Antibody substitutions against nuclear transport factor 2

The target is nuclear transport factor 2 from Euplotidae: MSDFQTVGEQFCEHYYKTISENRDDLAQLYTEDSMMTYEGDPIKGGAAIMEKLNGLPKISHKVITFDAQPSVGDGIVCMIGGDLIIEGNENPVKFAQTFHLQKGGDFGYYCLNDMFRLNYG

The starting antibody Fv, numbered sequentially along each of its heavy and light chains, is: VH: DVQLQESGPGLVKPSQSLSLTCTVTGYTVNPFTVWNWIRQFPGNKLEWMGYIDYDGDAHYNPSLKSRISITRDTSKNQFFLQLNSVTTEDTATYYCAIKDLKHSYWGQGTLVTVSA VL: DIVLTQSPTIMSVSPGEKVTLTCSASSSSPHAQMYWYQQKPGSSPKVWIYSTSYLASGVPARFSGSGSGTSYSLTISSMEAEDAASYFCLQTDGFTRTFGGGTKLELK

The predicted pose of the binder on its target:
């Protein structure tokens, strides 16, 4: 029904494919206002965020749960749960991630907030 | 396989409206798709004119805001530019372009001359 | 609103020389993204560098981009004949996009 559900699902699908296959393209989704918290470490700004992501090994994601809600300014909040597979390790690790997509930028939306956690059970 | 083609009158008289159509083939729309109009003046300067997003919201260059309209017809894979009250300073090559998360596609451009 | 100034307007360089093209923004914005486009005669512009420093697919490694705040540059480490073209910076900021005036790069 809602455009926020479709946009959120498509964003996440493309994000995880891109981080696995062509990670540098993600630079286009972050601005200097963007903030990432990665396993509790706060990172501000697109350049610093991309430095963090490019320091990660080759990873792939399996999305198991996805929720989205409309937010202020026609933004979208997404909550993702799933499995992270790290190259060199065959056992998946549970992860959770939250995106806040803000209307604007090159693609109609950009990532303003990004929070990532591994869940060890 | 993705192609964009601009079409419309190549000559427009001052004070009239310029109307162009972009016809898109081979492209599958998604929620991150944006449809742009860009023009290039004699002397090669580029000007972004505006875009319309998947939600149907149009966003325009402030210098054109009072006289520009961008619309789309997703059922025909077309989007449109209307520029009102043209002058000879609107003579340019007009490009349509589509961008999404992974791709950027441009038409070949069409010259529109504004002359009496 | 934001003005992007590119200088020089025309630059002639010999094969093998290092090239630096500049783009100055009238103000900085935390929402801004900086792009470079290459355009050859008779063709539409193509994205060459995105997000300040990332090369678009197929762009030779001799190209690089850098900058922050209001000052940005595109560098070619060693000029080749195929690099002769016009180069435009583009700043995207929220819902708007602004092109610089362009620099025509010619082979001497």
């Amino acid at each position: 029904m809602s455009d926020f559900q479709t946009v959120g699902e498509q964003f996440c699908e493309h994000y995880y494919k891109t981080i696995s296959e062509n990670r540098d393209d993600l630079a286009q989704l972050y601005t200097e206002d963007s903030m990432m918290t990665y396993e509790g470490d706060p990172i501000k700004g697109g350049a610093a965020i991309m430095e963090k992501l490019n320091g990660l090994p080759k990873i792939s994601h399996k999305v198991i749960t996805f929720d989205a809600q409309p937010s202020v300014g026609d933004g979208i909040v997404c909550m993702i749960g799933g499995d992270l597979i790290i190259e060199g390790n065959e056992n998946p690790v549970k992860f959770a991630q939250t995106f806040h997509l803000q209307k604007g930028g090159d693609f109609g939306y950009y990532c303003l907030n990004d929070m990532f956690r591994l869940n060890y059970g | 396989d993705v192609q964009l083609q601009e079409s419309g009158p190549g000559l427009v008289k001052p004070s009239q409206s310029l109307s162009l159509t972009c016809t898109v083939t081979g492209y599958t729309v998604n929620p991150f798709t944006v449809w742009n109009w860009i023009r290039q003046f004699p002397g090669n300067k580029l000007e972004w004119m505006g875009y319309i997003d998947y939600d149907g919201d149009a966003h325009y260059n402030p210098s054109l805001k009072s006289r520009i309209s961008i619309t789309r017809d997703t059922s025909k894979n077309q989007f449109f530019l209307q520029l009102n009250s043209v002058t000879t300073e609107d003579t340019a090559t007009y490009y349509c372009a589509i961008k999404d998360l992974k791709h950027s596609y441009w038409g070949q451009g069409t010259l529109v001359t504004v002359s009496a | 609103d934001i003005v992007l100034t590119q200088s020089p307007t025309i630059m002639s360089v010999s094969p093998g020389e290092k090239v630096t093209l500049t783009c100055s923004a009238s103000s900085s914005s935390p929402h801004a993204q900086m792009y470079w486009y290459q355009q050859k005669p008779g063709s539409s512009p193509k994205v060459w560098i995105y997000s300040t420093s990332y090369l678009a697919s197929g762009v030779p490694a001799r190209f690089s981009g850098s900058g922050s705040g209001t000052s940005y540059s595109l560098t070619i480490s060693s000029m080749e004949a195929e690099d002769a073209a016009s180069y435009f910076c583009l700043q995207t900021d929220g819902f708007t996009r602004t092109f610089g005036g362009g620099t025509k790069l010619e082979l001497k």

Every structure and effect described here comes from a model's prediction of the interface, not from measurement.

Problem: Light Q33 hydrogen-bonds to the backbone of target A27 and Y30. What does Q33->F do?

Solution: Computed binding hardly changes, so the starting design remains the reference. The ring touches target Q28 through T31, G105 and Y110, perhaps offsetting the lost hydrogen bonds.

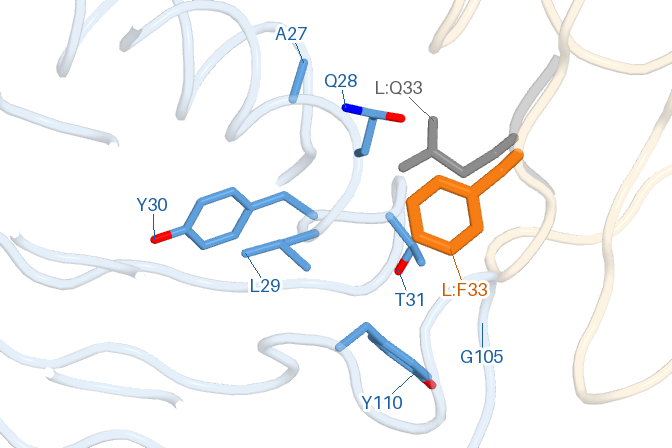
Light Q33->F (old side chain gray, new orange) beside target A27, Y30 and Y110 (blue). In every panel, a dashed line is a polar contact in that particular model; the description keeps to bonds found in a majority of the models.

Problem: Heavy P31 touches target V7 and Q10, light Y50 meets target D24, D25 and Q28, and light F95 rests against target K103 and G104. What follows from heavy P31->T with light Y50->W and F95->D?

Solution: Computed binding falls sharply. The model cannot place this variant reliably, leaving no contacts to explain the loss.

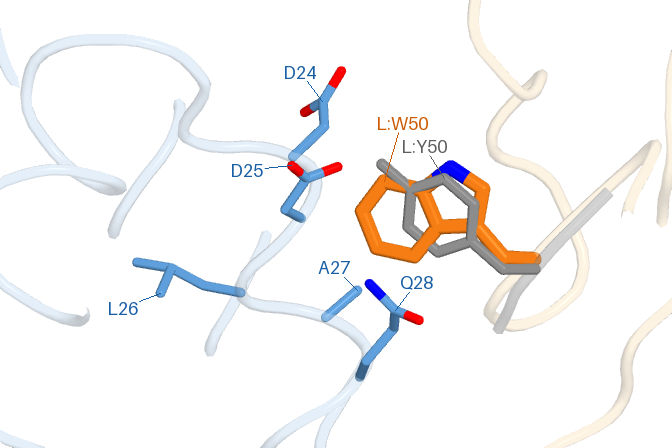
Light Y50->W, overlaid on the earlier pose, near target D24, D25 and Q28.

Problem: Heavy L101 touches target H14 and F107, light P30 makes backbone hydrogen bonds with target E32 and D33, and light H31 hydrogen-bonds to target D33. How does heavy L101->F with light P30->S and H31->R fare?

Solution: The modelled interaction gets stronger, and this variant becomes the reference. Heavy F101 additionally reaches target F11 and L29. Light S30 adds a hydrogen bond to target D33, while light R31 touches it without one. Fuller hydrophobic packing may contribute, but no substitution is isolated.

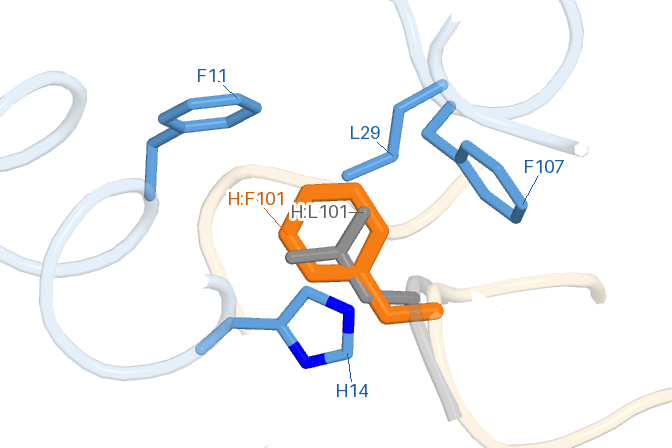
Heavy L101->F among target F11, H14, L29 and F107.

Problem: Light G94 shares a backbone hydrogen bond with target G105. What happens with G94->L?

Solution: Computed binding goes up, and the substitution is kept. Leucine preserves the bond and reaches target Y110, probably burying surface that glycine cannot cover.

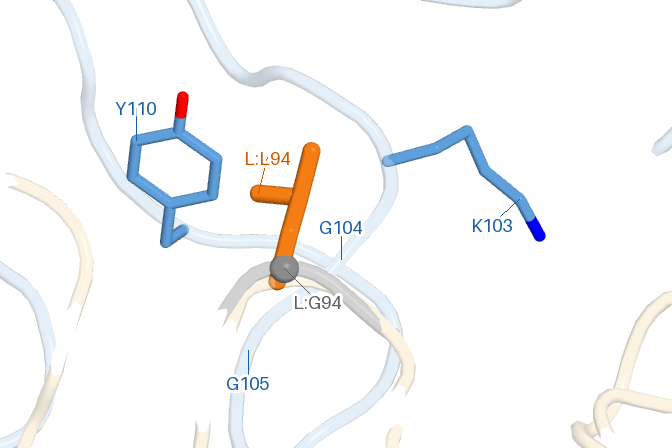
Light G94->L near target G105 and Y110.

Problem: Heavy F101 touches target H14, L29 and F107, light R31 now forms a salt bridge with target D33, and light Y50 hydrogen-bonds to target D25. What about heavy F101->Y with light R31->T and Y50->F?

Solution: The combination is predicted to be harmless but is not adopted. Heavy Y101 keeps target H14 and bonds through its backbone to target Q28. Light T31 meets target T31, and light F50 still lies against target D25. New contacts may balance the lost ones.

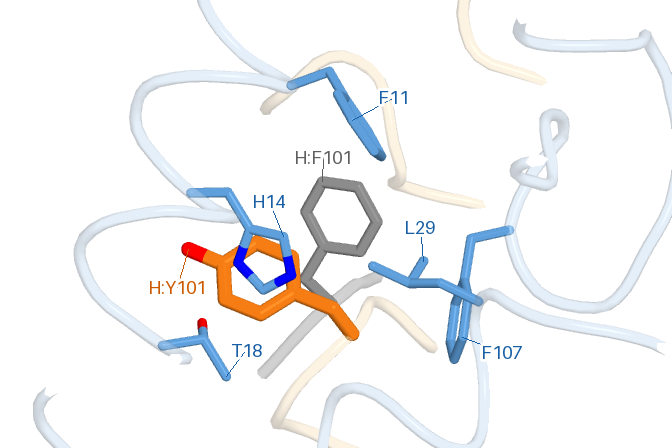
Heavy F101->Y beside target H14, L29 and F107.

Problem: Heavy V34 touches target F107, while heavy D57 and light R31 pair with target K103 and D33, respectively. What results from heavy V34->Y and D57->E with light R31->E?

Solution: The modelled interaction gets much weaker, and no dependable arrangement emerges. Crowding at target F107 or repulsion from target D33 is plausible but unconfirmed.

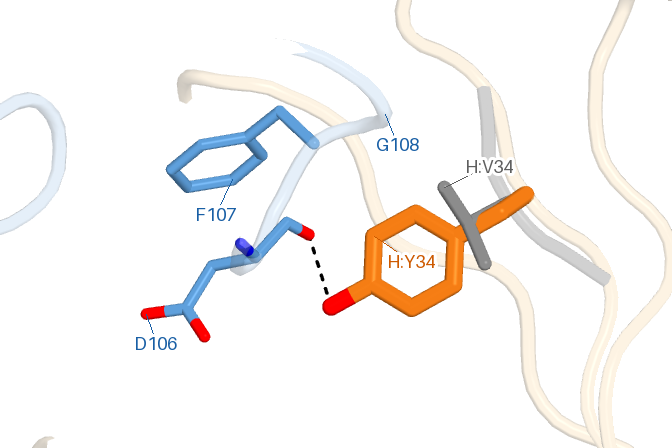
Heavy V34->Y with target D106, F107 and G108.

Problem: Heavy D55 forms a salt bridge with target K103 and a hydrogen bond with target Y109. Heavy D100 grazes target F107, and light Y50 bonds to target D25. How does heavy D55->G and D100->L with light Y50->F compare?

Solution: Computed binding goes down. Heavy G55 loses both bonds, heavy L100 stays peripheral, and light F50 keeps its packing without the hydrogen bond. Since light Y50->F is tolerated in an earlier variant, suspicion falls mainly on losing heavy D55.

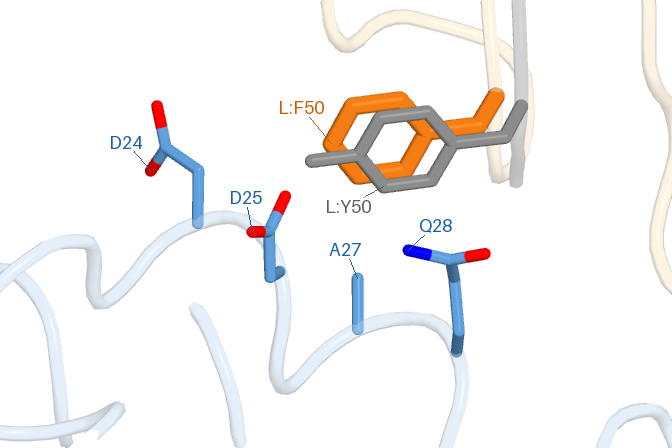
Light Y50->F against target D24, D25 and Q28.

Problem: Heavy D100 and F101 lie by target F107, and light Y50 by target D25 and Q28. What comes of heavy D100->E and F101->V with light Y50->R?

Solution: This variant is predicted to be harmful, despite a salt bridge from light R50 to target D25. Heavy V101 loses target H14, and heavy F32 shifts toward it, leaving target V7, Q10 and Y109. The smaller valine may encourage this rearrangement.

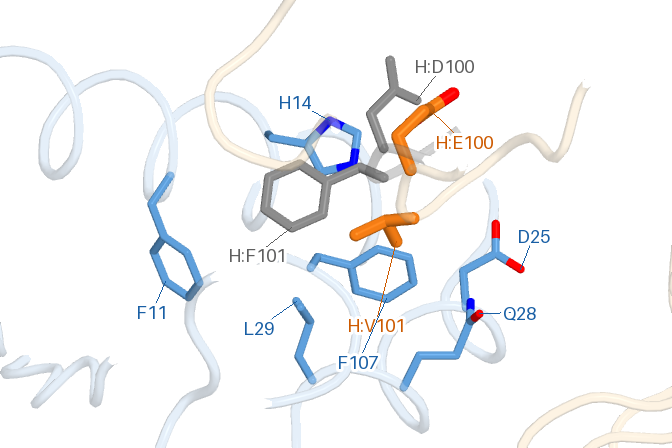
Heavy F101->V and D100->E near target H14, L29 and F107.

Problem: Heavy V34 and F101 both touch target F107, while heavy K102 skims target H14 and K17. What do heavy V34->A, F101->L and K102->S do?

Solution: Computed binding holds about level, and the reference stays. Heavy A34 loses target F107, but heavy L101 retains it, and heavy S102 hydrogen-bonds to target D25, possibly compensating. Heavy F32 again leaves target V7 and Q10, so that shift alone need not be costly.

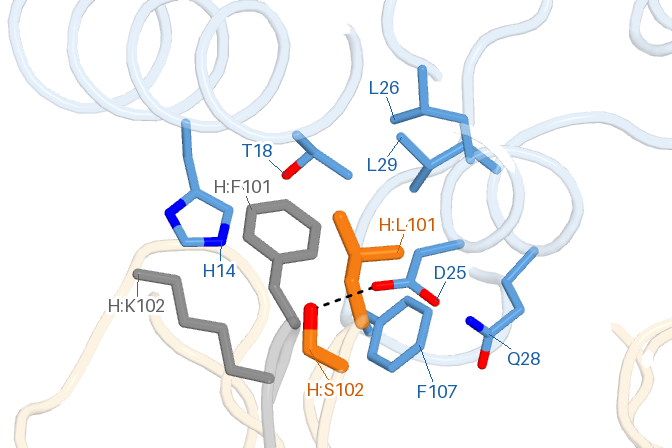
Heavy F101->L and K102->S near target D25, L29 and F107.

Problem: Heavy T28 and V29 have no lasting target contacts, while light S30 bonds to target E32 and D33. What is the effect of heavy T28->S and V29->S with light S30->R?

Solution: The set is predicted to be helpful and gives the new reference. Neither heavy serine engages the target, and light R30 keeps the backbone bond to target E32. Neighbouring light R31 gains bonds to the backbone of target A27 and Y30. This loop adjustment may explain the gain, though the responsible substitution is unclear.

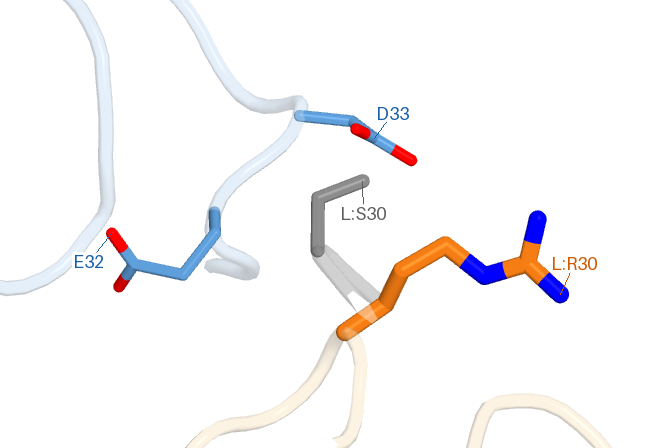
Light S30->R beside target E32 and D33.

Problem: Heavy P31 touches target V7 and Q10, heavy D55 bonds to target K103 and Y109, and light S51 brushes target A27 and Q28. How does heavy P31->R and D55->G with light S51->F fare?

Solution: Computed binding drops steeply. Light F51 settles against target A27 and Q28, but both heavy positions nearly disengage, and light R30 and R31 lose bonds to the target backbone. Removing heavy D55 is again a plausible contributor.

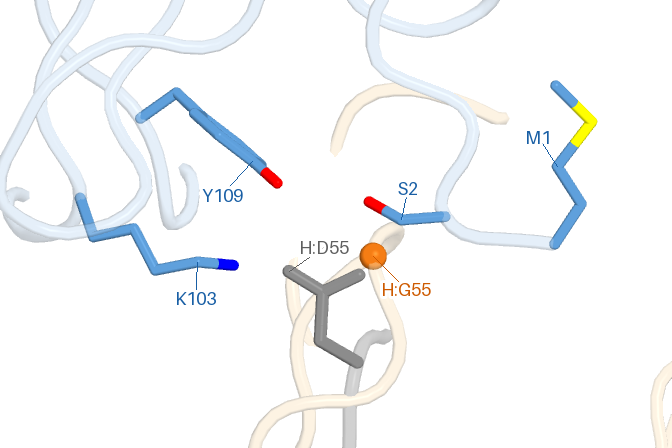
Heavy D55->G near target S2, K103 and Y109.

Problem: Light T92 rests against target D106. What does T92->S change?

Solution: The modelled interaction is about as strong, and the reference stands. Serine hydrogen-bonds to target D106, perhaps making up for the missing methyl group.

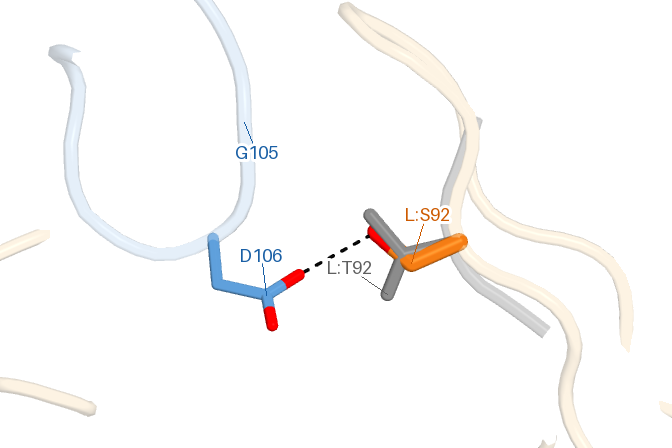
Light T92->S beside target G105 and D106.

Problem: Heavy F32 touches target V7, Q10, F11 and Y109, and heavy D57 pairs with target K103. Light R31 bonds to target A27, Y30 and D106. What follows from heavy F32->L and D57->T with light R31->Y?

Solution: The variant is predicted to be very harmful. Heavy L32 trades target V7 and Q10 for H14, heavy T57 disengages, and light Y31 simply leans on target Y110. Losing salt bridges on both chains probably contributes.

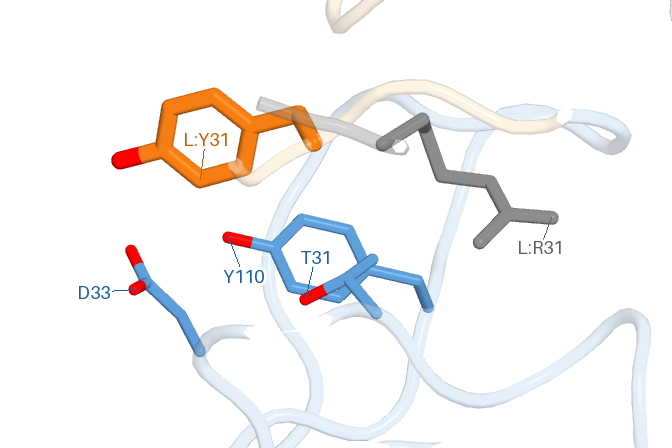
Light R31->Y near target T31, D33 and Y110, with the old binder overlaid on the new pose.

Problem: Light R30 touches target D33 and shares a backbone bond with target E32. What happens with R30->F?

Solution: It is predicted to be harmless and is not carried forward. The ring meets target T31 and Y110 while the backbone bond survives, suggesting that this position accepts quite different side chains.

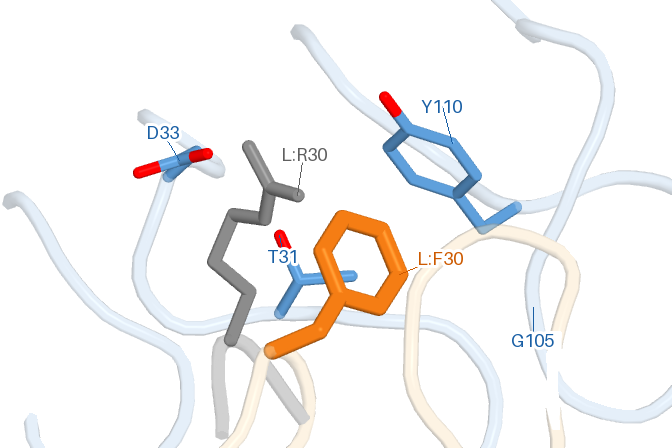
Light R30->F near target T31, D33 and Y110.

Problem: Light R30 bonds to target E32, light R31 bonds to target A27, Y30 and D106, and light L94 touches target T31 and Y110. What do light R30->Y, R31->H and L94->F do?

Solution: The modelled interaction weakens. Light Y30 and F94 keep their backbone bonds, but light H31 turns to target D33 and Y110. Losing the reach and charge of light R31 is a likely cause.

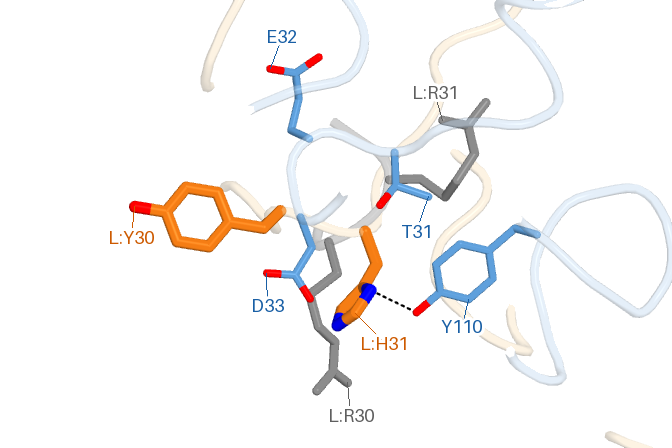
Light R31->H and R30->Y near target E32, D33 and Y110, with the old binder overlaid on the new pose.

Problem: Heavy T33 grazes target F107, heavy F101 contacts target H14, L29 and F107, and light R30 meets target E32 and D33. What results from heavy T33->Y and F101->S with light R30->H?

Solution: Computed binding goes far down. Heavy Y33 remains marginal and light H30 keeps its backbone bond, but heavy S101 leaves the hydrophobic patch for target D25 and Q28. Serine is probably too small and polar for that patch.

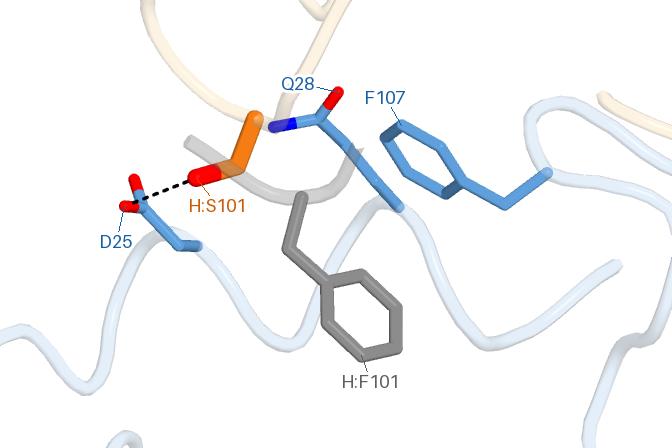
Heavy F101->S near target D25, Q28 and F107, with the old binder overlaid on the new pose.

The best design carries heavy T28->S, V29->S and L101->F with light P30->R, H31->R and G94->L. Its predicted binding is far better than at the start, with a confidently modelled interface: VH: DVQLQESGPGLVKPSQSLSLTCTVTGYSSNPFTVWNWIRQFPGNKLEWMGYIDYDGDAHYNPSLKSRISITRDTSKNQFFLQLNSVTTEDTATYYCAIKDFKHSYWGQGTLVTVSA VL: DIVLTQSPTIMSVSPGEKVTLTCSASSSSRRAQMYWYQQKPGSSPKVWIYSTSYLASGVPARFSGSGSGTSYSLTISSMEAEDAASYFCLQTDLFTRTFGGGTKLELK

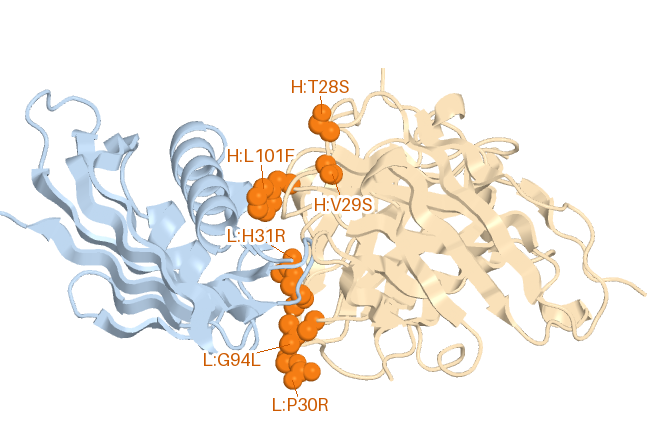
The final complex, with the target pale blue, the binder pale orange and side chains that differ from the start as orange spheres.

The predictions favor a large hydrophobic residue at heavy 101 against target H14, L29 and F107, and leucine at light 94 against target Y110. They also favor keeping heavy P31 and F32 on the target helix bearing V7 and Q10, and acidic heavy D53, D55 and D57 around target K103. Arginine suits light 31 in the final loop, reaching target D106 and nearby backbone, while light Y35 and R97 hydrogen-bond to the target's G105 and D106 loop.

Light 30, 33 and 92 tolerate some variation. Changes to avoid include small residues at heavy 101, removing the acids near target K103, and aromatic replacements for light R31, although each warning rests on variants with several substitutions.